The target is haloacid dehalogenase.

Target sequence: MRDTRAAQSEDAVGTERDSTSERSYDRSQWEAVFWDIGGVILDLESVRTAHVAFVDELLERYDLETSRERALETWRSVLGEYFRERDGTEFRPARAGYAIAVETLVGTEVPREDWKPAFEAAADDAIKPVTGAPETIRRLAARDVHVGVISDIDDAEGKRMLERFGVRSAFDSITTSEEVGRTKPDPTMFETALEKAGVTPSRSLMVGDRYEHDVKGAADAGLHGVAFGADDGPAVSYRIEDPREVLEIVDDGSRTL

Starting minibinder sequence: SSTSLAERVDIVIWKHIFDGDFDDEEILRQMMKIMMNYNDDDDDPEDFEKAVAILDAFLKMMQ

Folding the sequences together gives this model.
């Protein structure tokens, strides 16, 4: 029944609440929700749009003779090769990949200062949040839970996106692969985030869109994986279709184990 | 306003670029999963041809 008394705490009812000193409800409560950025907070179609817009700017600025389609293919290929050359889960900064791709398209080295403002402007104009993610994050921040980021991203880029979406201040912690020097599913990513938050792994949620990296990676580190677009698998604790469902998971966790 | 088949296949590449994790076998698997949902009755054959072109370019890049 959804009366006011039960709005947040629809328990497996029939269990009378015990008011003694040590409460079982405290052990069932979620202590933290960690969020991936790409595909979870940040709409991936908008990332494509941002990169396309930047490549268009390069074509125009440097009067390049290649077609738009060939320029985009070069851009994707150079960035793909750059990241393919990663050694295991070591972090490679995206900004260095972008510099190589710019140089390849323009035909000569271009100082980062000369293209970075245009890159950031294209991103700022194009990137959009996943529908419902900013609202959910802000509402979680009003609850007694730690709200964090665990993302394979350049630190400044991630923080800029979170500011752009108006949610930077809602995060109690931000853990990036640049900070850690490793990428998911390396346990160091999850362990660093848990240490910053001072939370119990088994009372922590990880919301991600990649099964192996986010969901299974979190599960292997003792967290509970929340699949948002990720493939199904035995490590999935929750599957959601809309970020706002995270609020239901957190609110239900305050009721029972 | 729906995302075309070709766009969905292309977005797989951009996702992996954004994540900084370029695993050729996983990218191919995701692209093929999207392509396998193509329906001759409901989907645009020209869009399918564009998606195949993106896949072909990716396979050549894997060499």
């Amino acid at each position: 029944m959804r009366d006011t008394r039960a709005a947040q705490s629809e328990d497996a009812v029939g269990t009378e609440r015990d008011s003694t000193s040590e409460r079982s409800y405290d052990r069932s409560q979620w202590e933290a929700v960690f969020w991936d950025i790409g595909g979870v907070i940040l709409d991936l179609e908008s990332v494509r749009t941002a990169h396309v817009a930047f490549v268009d700017e390069l074509l125009e600025r440097y009067d390049l003779e290649t077609s738009r389609e060939r320029a985009l293919e070069t851009w994707r290929s150079v960035l793909g090769e750059y990241f393919r050359e990663r050694d295991g889960t070591e972090f490679r900064p995206a900004r260095a990949g972008y510099a190589i791709a710019v140089e390849t398209l323009v035909g000569t080295e271009v100082p980062r200062e000369d293209w970075k403002p245009a890159f950031e402007a294209a991103a700022d104009d194009a990137i959009k949040p996943v529908t419902g993610a900013p609202e959910t994050i802000r509402r979680l921040a009003a609850r007694d839970v730690h709200v964090g980021v665990i993302s394979d991203i350049d630190d400044a880029e991630g923080k800029r996106m979170l500011e752009r979406f108006g949610v930077r201040s809602a995060f109690d912690s931000i853990t990036t692969s640049e900070e850690v020097g490793r990428t998911k599913p390396d346990p160091t990513m999850f362990e660093t985030a848990l240490e910053k938050a001072g939370v119990t792994p088994s009372r922590s949620l990880m919301v991600g869109d990649r099964y192996e990296h986010d969901v299974k990676g979190a599960a292997d580190a003792g967290l509970h994986g929340v699949a948002f677009g990720a493939d199904d698998g035995p490590a999935v604790s929750y599957r959601i279709e809309d970020p706002r469902e995270v609020l239901e998971i957190v609110d239900d966790g305050s009721r029972t184990l | 306003s729906s995302t075309s088949l070709a766009e969905r296949v292309d977005i797989v590449i951009w996702k992996h670029i954004f994540d900084g994790d370029f695993d050729d076998e996983e990218i191919l698997r995701q692209m093929m999963k999207i392509m396998m949902n193509y329906n001759d009755d409901d989907d645009d054959p020209e869009d399918f041809e564009k998606a195949v072109a993106i896949l072909d370019a990716f396979l050549k890049m894997m060499q």

All structures and binding outcomes described here are computed predictions, not measurements.

## Step 1: Phe18Leu and Met61Gln

With the binder swaps Phe18Leu and Met61Gln, computed binding goes up. Leu18 keeps part of the phenylalanine's hydrophobic contact, at target Leu42 and Ile153. Met61 simply rests against target Ser77, whereas the amide of Gln61 also hydrogen-bonds to its backbone, and the side chain reaches target Arg84. Either swap could be responsible, and both enter the working design.

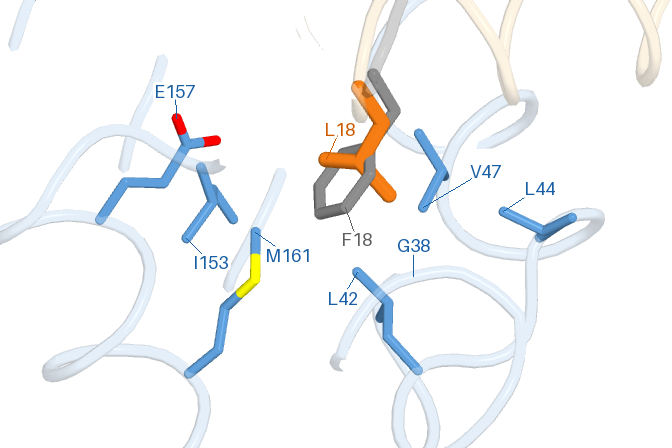
Phe18Leu near target Leu42, Ile153 and Met161, with the old side chain gray, the new one orange and target residues blue. The close-ups each come from a single predicted structure, whose polar contacts are dashed; some don't hold up in repeat predictions, and the text doesn't count them.

## Step 2: His16Gln, Gly20Met and Asp24Tyr

Together, His16Gln, Gly20Met and Asp24Tyr are computed to be strongly unfavorable. Met20 gains contact with target Phe83, Phe91 and Ile153, but position 16 loses its hydrogen bond to target Arg210, and position 24 its salt bridge to target Arg84. The polar losses may outweigh the added packing.

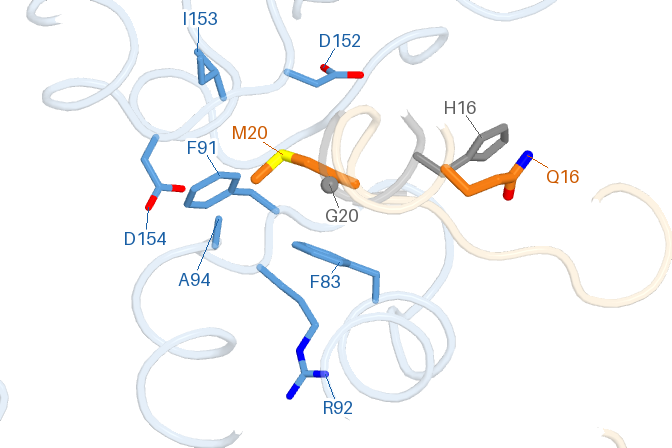
Gly20Met and His16Gln, with target Phe83, Phe91 and Ile153.

## Step 3: Asp10Glu

Asp10Glu is expected to give a stronger binder. Both acids form salt bridges with target Arg48 and Arg76, but glutamate also lies against Arg76. Its extra methylene probably lets it span these arginines more comfortably while preserving the charge. The swap joins the working design.

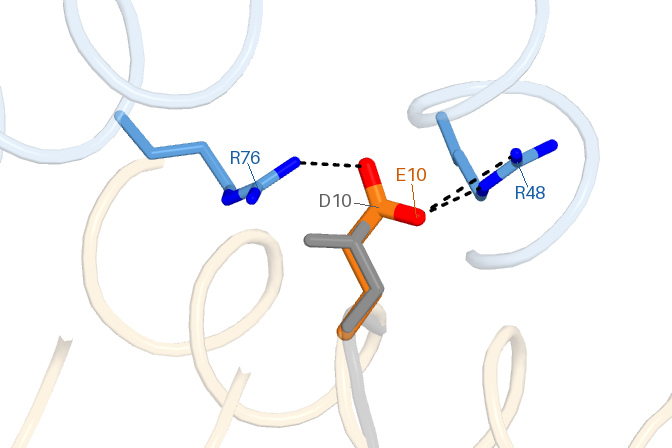
Asp10Glu with target Arg48 and Arg76.

## Step 4: Arg29Pro, Phe58Ala and Met62Phe

Computed binding goes down sharply with Arg29Pro, Phe58Ala and Met62Phe. The binder can no longer be placed reliably, so there are no new contacts to read. Previously, Arg29 paired with target Asp231, while Phe58 and Met62 grazed target Arg84. Proline removes a charge and may disrupt the binder's second helix, though no single swap can be blamed.

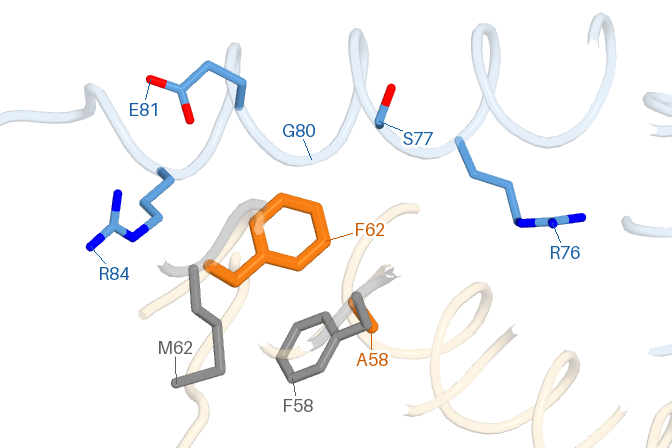
Met62Phe and Phe58Ala, with target Arg76, Ser77 and Arg84.

## Step 5: His16Leu

His16Leu alone is computed to be highly unfavorable. In the working design, His16 only brushes target Arg210, yet with leucine no convincing bound arrangement emerges. So light a contact does not explain so large an effect.

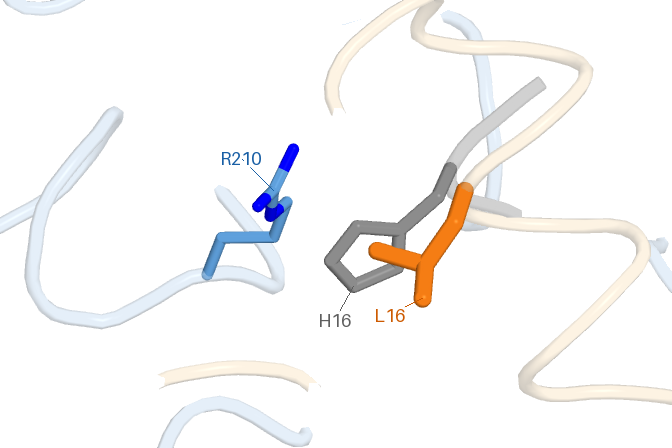
His16Leu beside target Arg210.

## Step 6: Ile11Thr and Ile27Phe

The variant carrying Ile11Thr and Ile27Phe is expected to be a much weaker binder. The smaller, more polar Thr11 still meets target Leu44 and Glu45 but loses isoleucine's contact with target Arg48. Position 27 has no lasting target contact before or after, and this step cannot separate the two effects.

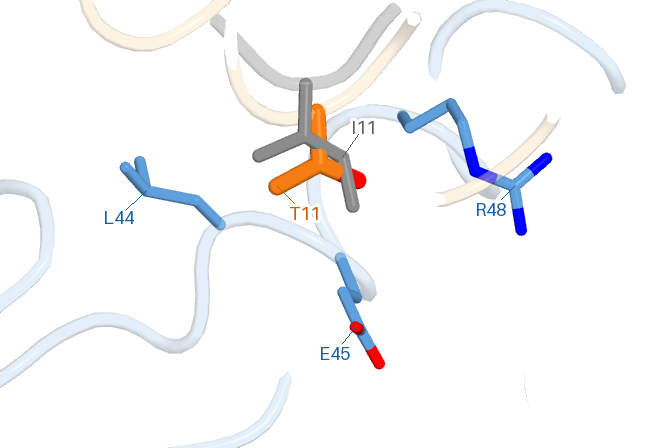
Ile11Thr with target Leu44, Glu45 and Arg48.

## Step 7: Ile11His

Ile11His sends computed binding far down. Histidine gains a hydrogen bond to target Glu45 but gives up contact with target Leu44 and Arg48. This suggests that a hydrophobic fit against leucine and the arginine's carbon chain matters more here than an added polar bond.

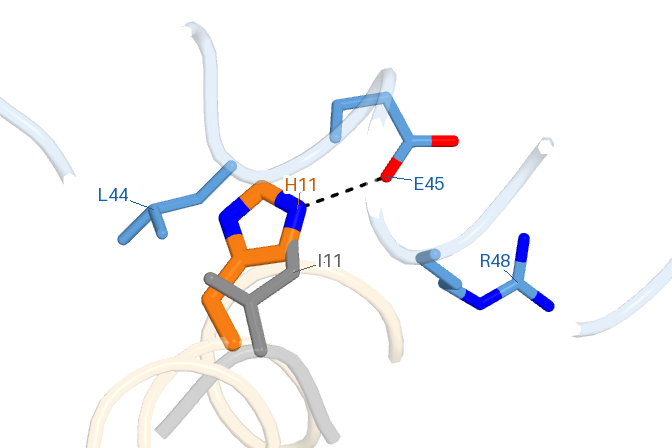
Ile11His with target Leu44, Glu45 and Arg48.

## Step 8: Ile11Thr, Leu18Phe and Gln61Met

Combining Ile11Thr with the reversions Leu18Phe and Gln61Met is computed to be unfavorable. Phe18 regains target Ile37 and Met161, while Met61 loses the hydrogen bond to target Ser77 and Thr11 misses target Arg48. The larger ring apparently cannot make up for these losses.

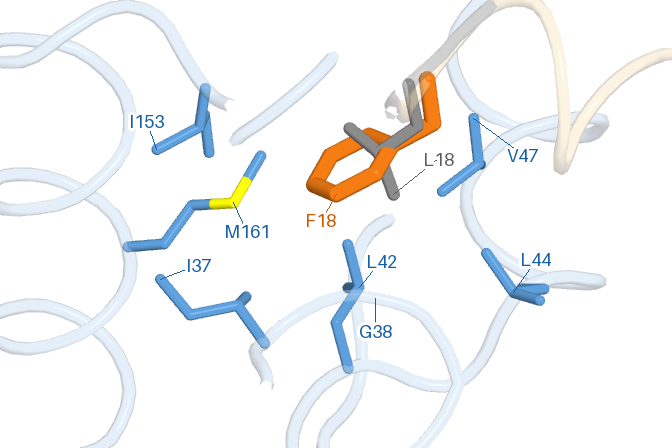
Leu18Phe among target Ile37, Leu42, Ile153 and Met161.

## Step 9: Gln30Lys and Ala57Lys

With Gln30Lys and Ala57Lys, computed binding goes down. Lys57 adds a salt bridge to target Glu73, which alanine merely touched, and Lys30 stays at the fringe of the interface. Elsewhere, binder Ile17 loses target Phe83, and binder Leu18 loses target Gly38 and Ile153. The new charge pair may come at the cost of how the first helix sits.

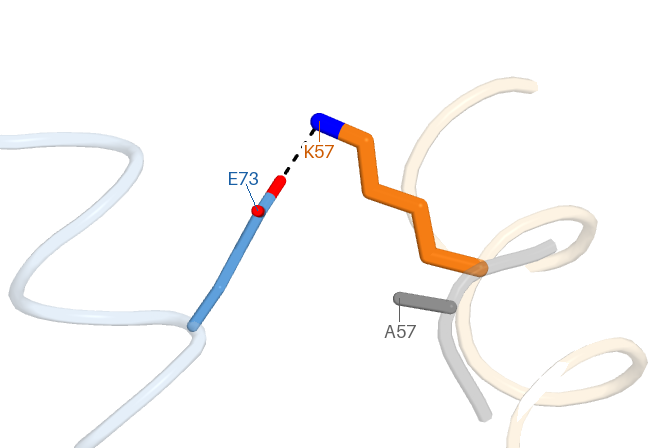
Ala57Lys beside target Glu73.

## Step 10: Glu10Asp and Ile11Thr

A weaker binder is expected from Glu10Asp with Ile11Thr. Asp10 keeps its salt bridge to target Arg76 but not the one to Arg48. Thr11 hydrogen-bonds to target Glu45, yet it too lets go of Arg48. A looser hold on that target arginine is a plausible cause.

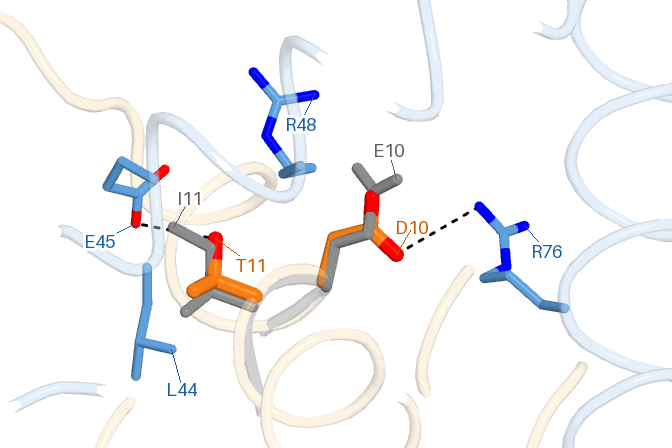
Ile11Thr and Glu10Asp, with target Glu45, Arg48 and Arg76.

## Step 11: Asp19Phe

Asp19Phe is computed to be very unfavorable. Asp19 lies near the like charges of target Asp36 and Asp209, but also forms a salt bridge with target Arg210. Phenylalanine removes both the repulsion and the bridge, and leans on target Gly38. A hydrophobic ring probably suits these charged surroundings poorly.

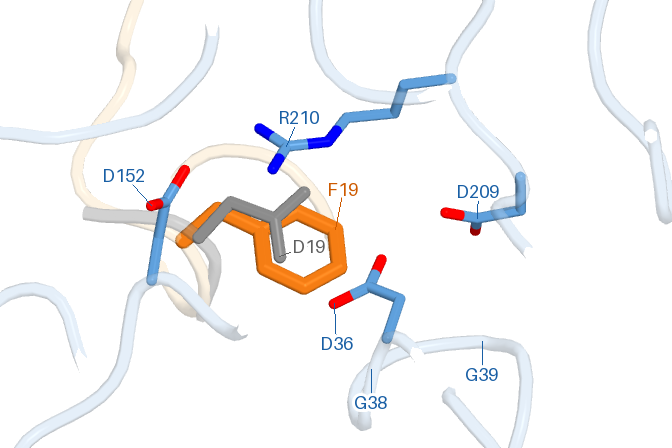
Asp19Phe near target Asp36, Gly38, Asp209 and Arg210.

## Step 12: Ile27Phe

On its own, Ile27Phe takes computed binding down steeply. Neither side chain makes steady contact with the target, so the effect is presumably indirect. Binder Glu7 and Glu10 lose packing against target Arg48 and Arg76 respectively, perhaps because the bulkier ring shifts the binder's helices. This swap could account for much of the drop in step 6.

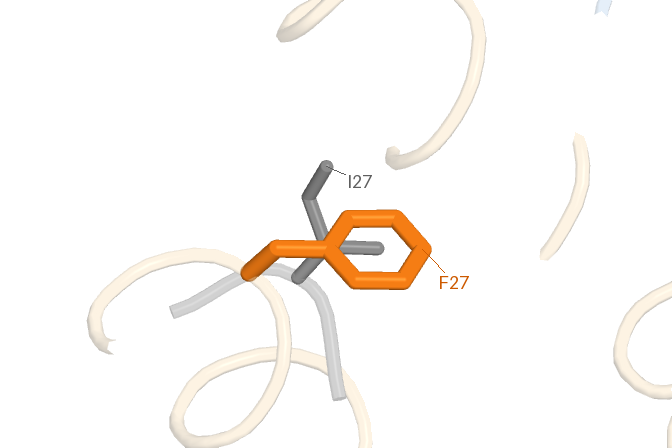
Ile27Phe, with no target residue close enough to be drawn.

## Step 13: Trp14Val, Gln30Lys and Met62Ile

Computed binding goes up with Trp14Val, Gln30Lys and Met62Ile. Trp14 spreads across target Arg48, His51, Trp75 and Arg76, whereas Val14 tucks against target Val47 and Arg48. Lys30 and Ile62 make only glancing contact. Binder Leu18 trades target Gly38 and Leu42 for Val47, and binder Gln61 gains a further hydrogen bond to target Ser77.

The smaller valine may let the binder settle better, but its contribution is not isolated. All three swaps pass into the working design.

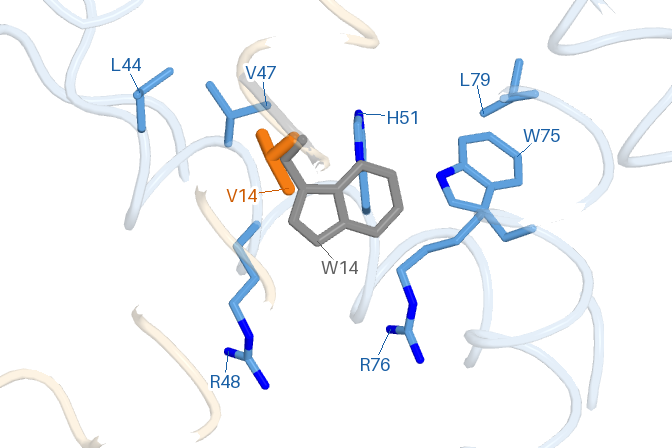
Trp14Val with target Val47, Arg48, His51, Trp75 and Arg76.

## Step 14: His16Leu and Asp23Asn

His16Leu paired with Asp23Asn is computed to be unfavorable. Both positions skim target Arg210 before and after, which explains little. Farther away, binder Gln61 loses its hydrogen bond to the backbone of target Ser77, hinting at a shift in the fit.

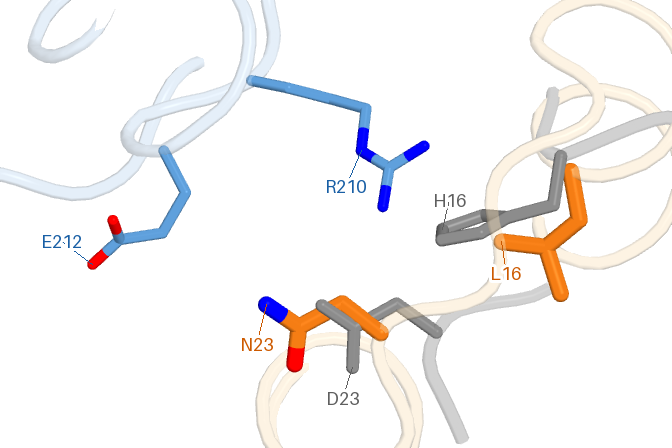
Asp23Asn and His16Leu, with target Arg210 and Glu212.

## Step 15: Ile27Phe and Ala57Lys

Ile27Phe and Ala57Lys are expected to make a far weaker binder. Lys57 again bridges to target Glu73, and Phe27 still has no stable target contact, while binder Thr3 loses its hydrogen bond to target Glu45. Given step 12, Phe27 is the likelier main cause.

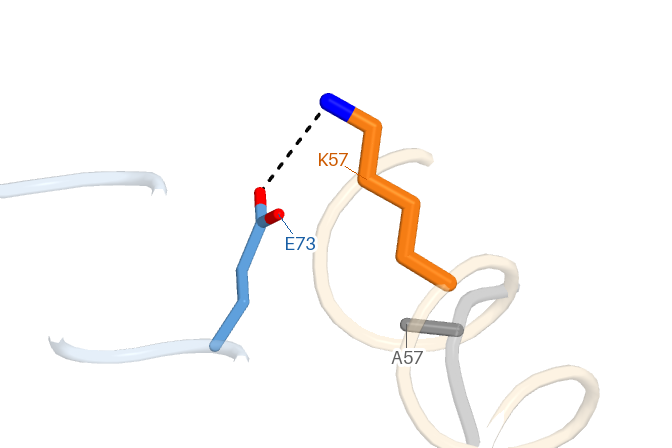
Ala57Lys next to target Glu73.

## Step 16: Ile11Thr and Ile27Phe

When Ile11Thr and Ile27Phe are made in the current working design, computed binding goes down by a large margin. As in step 6, Thr11 loses target Arg48 and Phe27 stays off the interface. Binder Gln61 also loses hydrogen bonds to target Ser77 and Arg84. The swaps from step 13 do not rescue this pair.

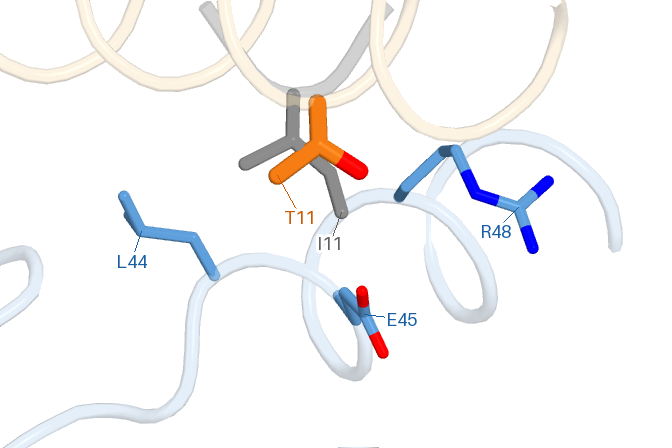
Ile11Thr near target Leu44, Glu45 and Arg48.

## Step 17: His16Trp and Gln61Trp

His16Trp with Gln61Trp is computed to be strongly unfavorable. Trp16 meets target Gly80. Trp61 lies against target Arg76 and Ser77 and has a backbone hydrogen bond with target Arg84, but glutamine's bonds to Ser77 are gone. That loss may matter, as may replacing His16.

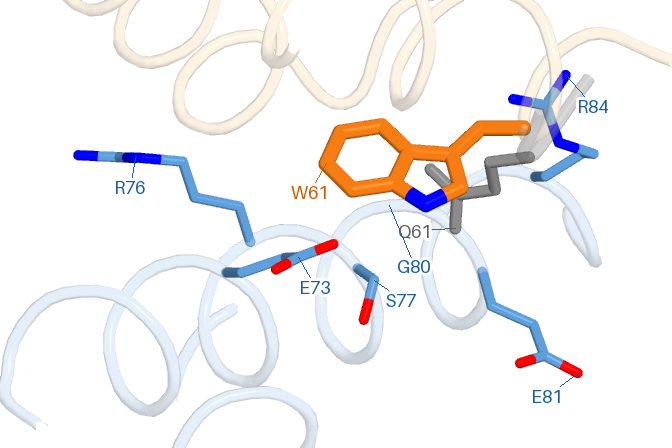
Gln61Trp with target Arg76, Ser77 and Arg84.

## What the predictions favor

The best design is the working design from step 13, carrying Asp10Glu, Trp14Val, Phe18Leu, Gln30Lys, Met61Gln and Met62Ile. It is expected to be a much stronger binder than the start, and its interface is predicted with confidence.

Final sequence: SSTSLAERVEIVIVKHILDGDFDDEEILRKMMKIMMNYNDDDDDPEDFEKAVAILDAFLKQIQ

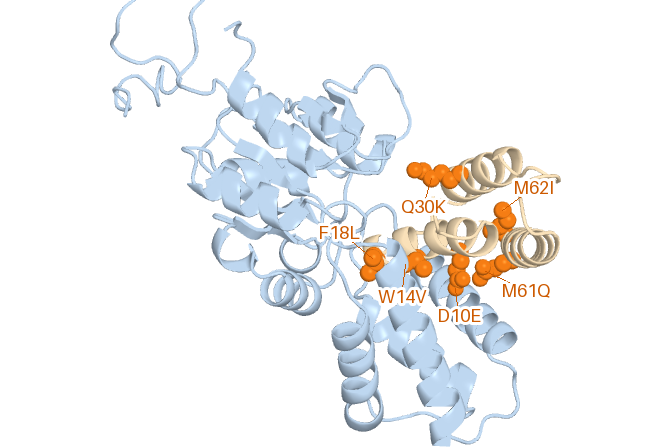
The final complex, with the target pale blue, the binder pale orange and side chains that differ from the start as orange spheres.

The predictions favor a first helix that combines charge pairing with compact hydrophobic side chains. Glutamate at binder position 10 spans target Arg48 and Arg76, and isoleucine at 11 fits against target Leu44, Glu45 and Arg48. Valine at 14 and leucine at 18 meet target Val47. On the third helix, glutamine at 61 hydrogen-bonds to target Ser77 and Arg84. The choices at 14, 18 and 61 are supported only in combination with other swaps.

Around this core, the favored design keeps acids at binder positions 19, 21, 24 and 26 facing the target's Arg84, Arg86 and Arg210. Binder Lys15 and Arg29 pair with target aspartates, and binder Phe22 covers target Leu79 and Phe83.

The predictions disfavor a polar residue at binder position 11, phenylalanine at 19 or 27, and the replacements tried for His16. They also caution against trading established polar contacts for hydrophobic bulk, or assuming that a residue with little target contact is free to change.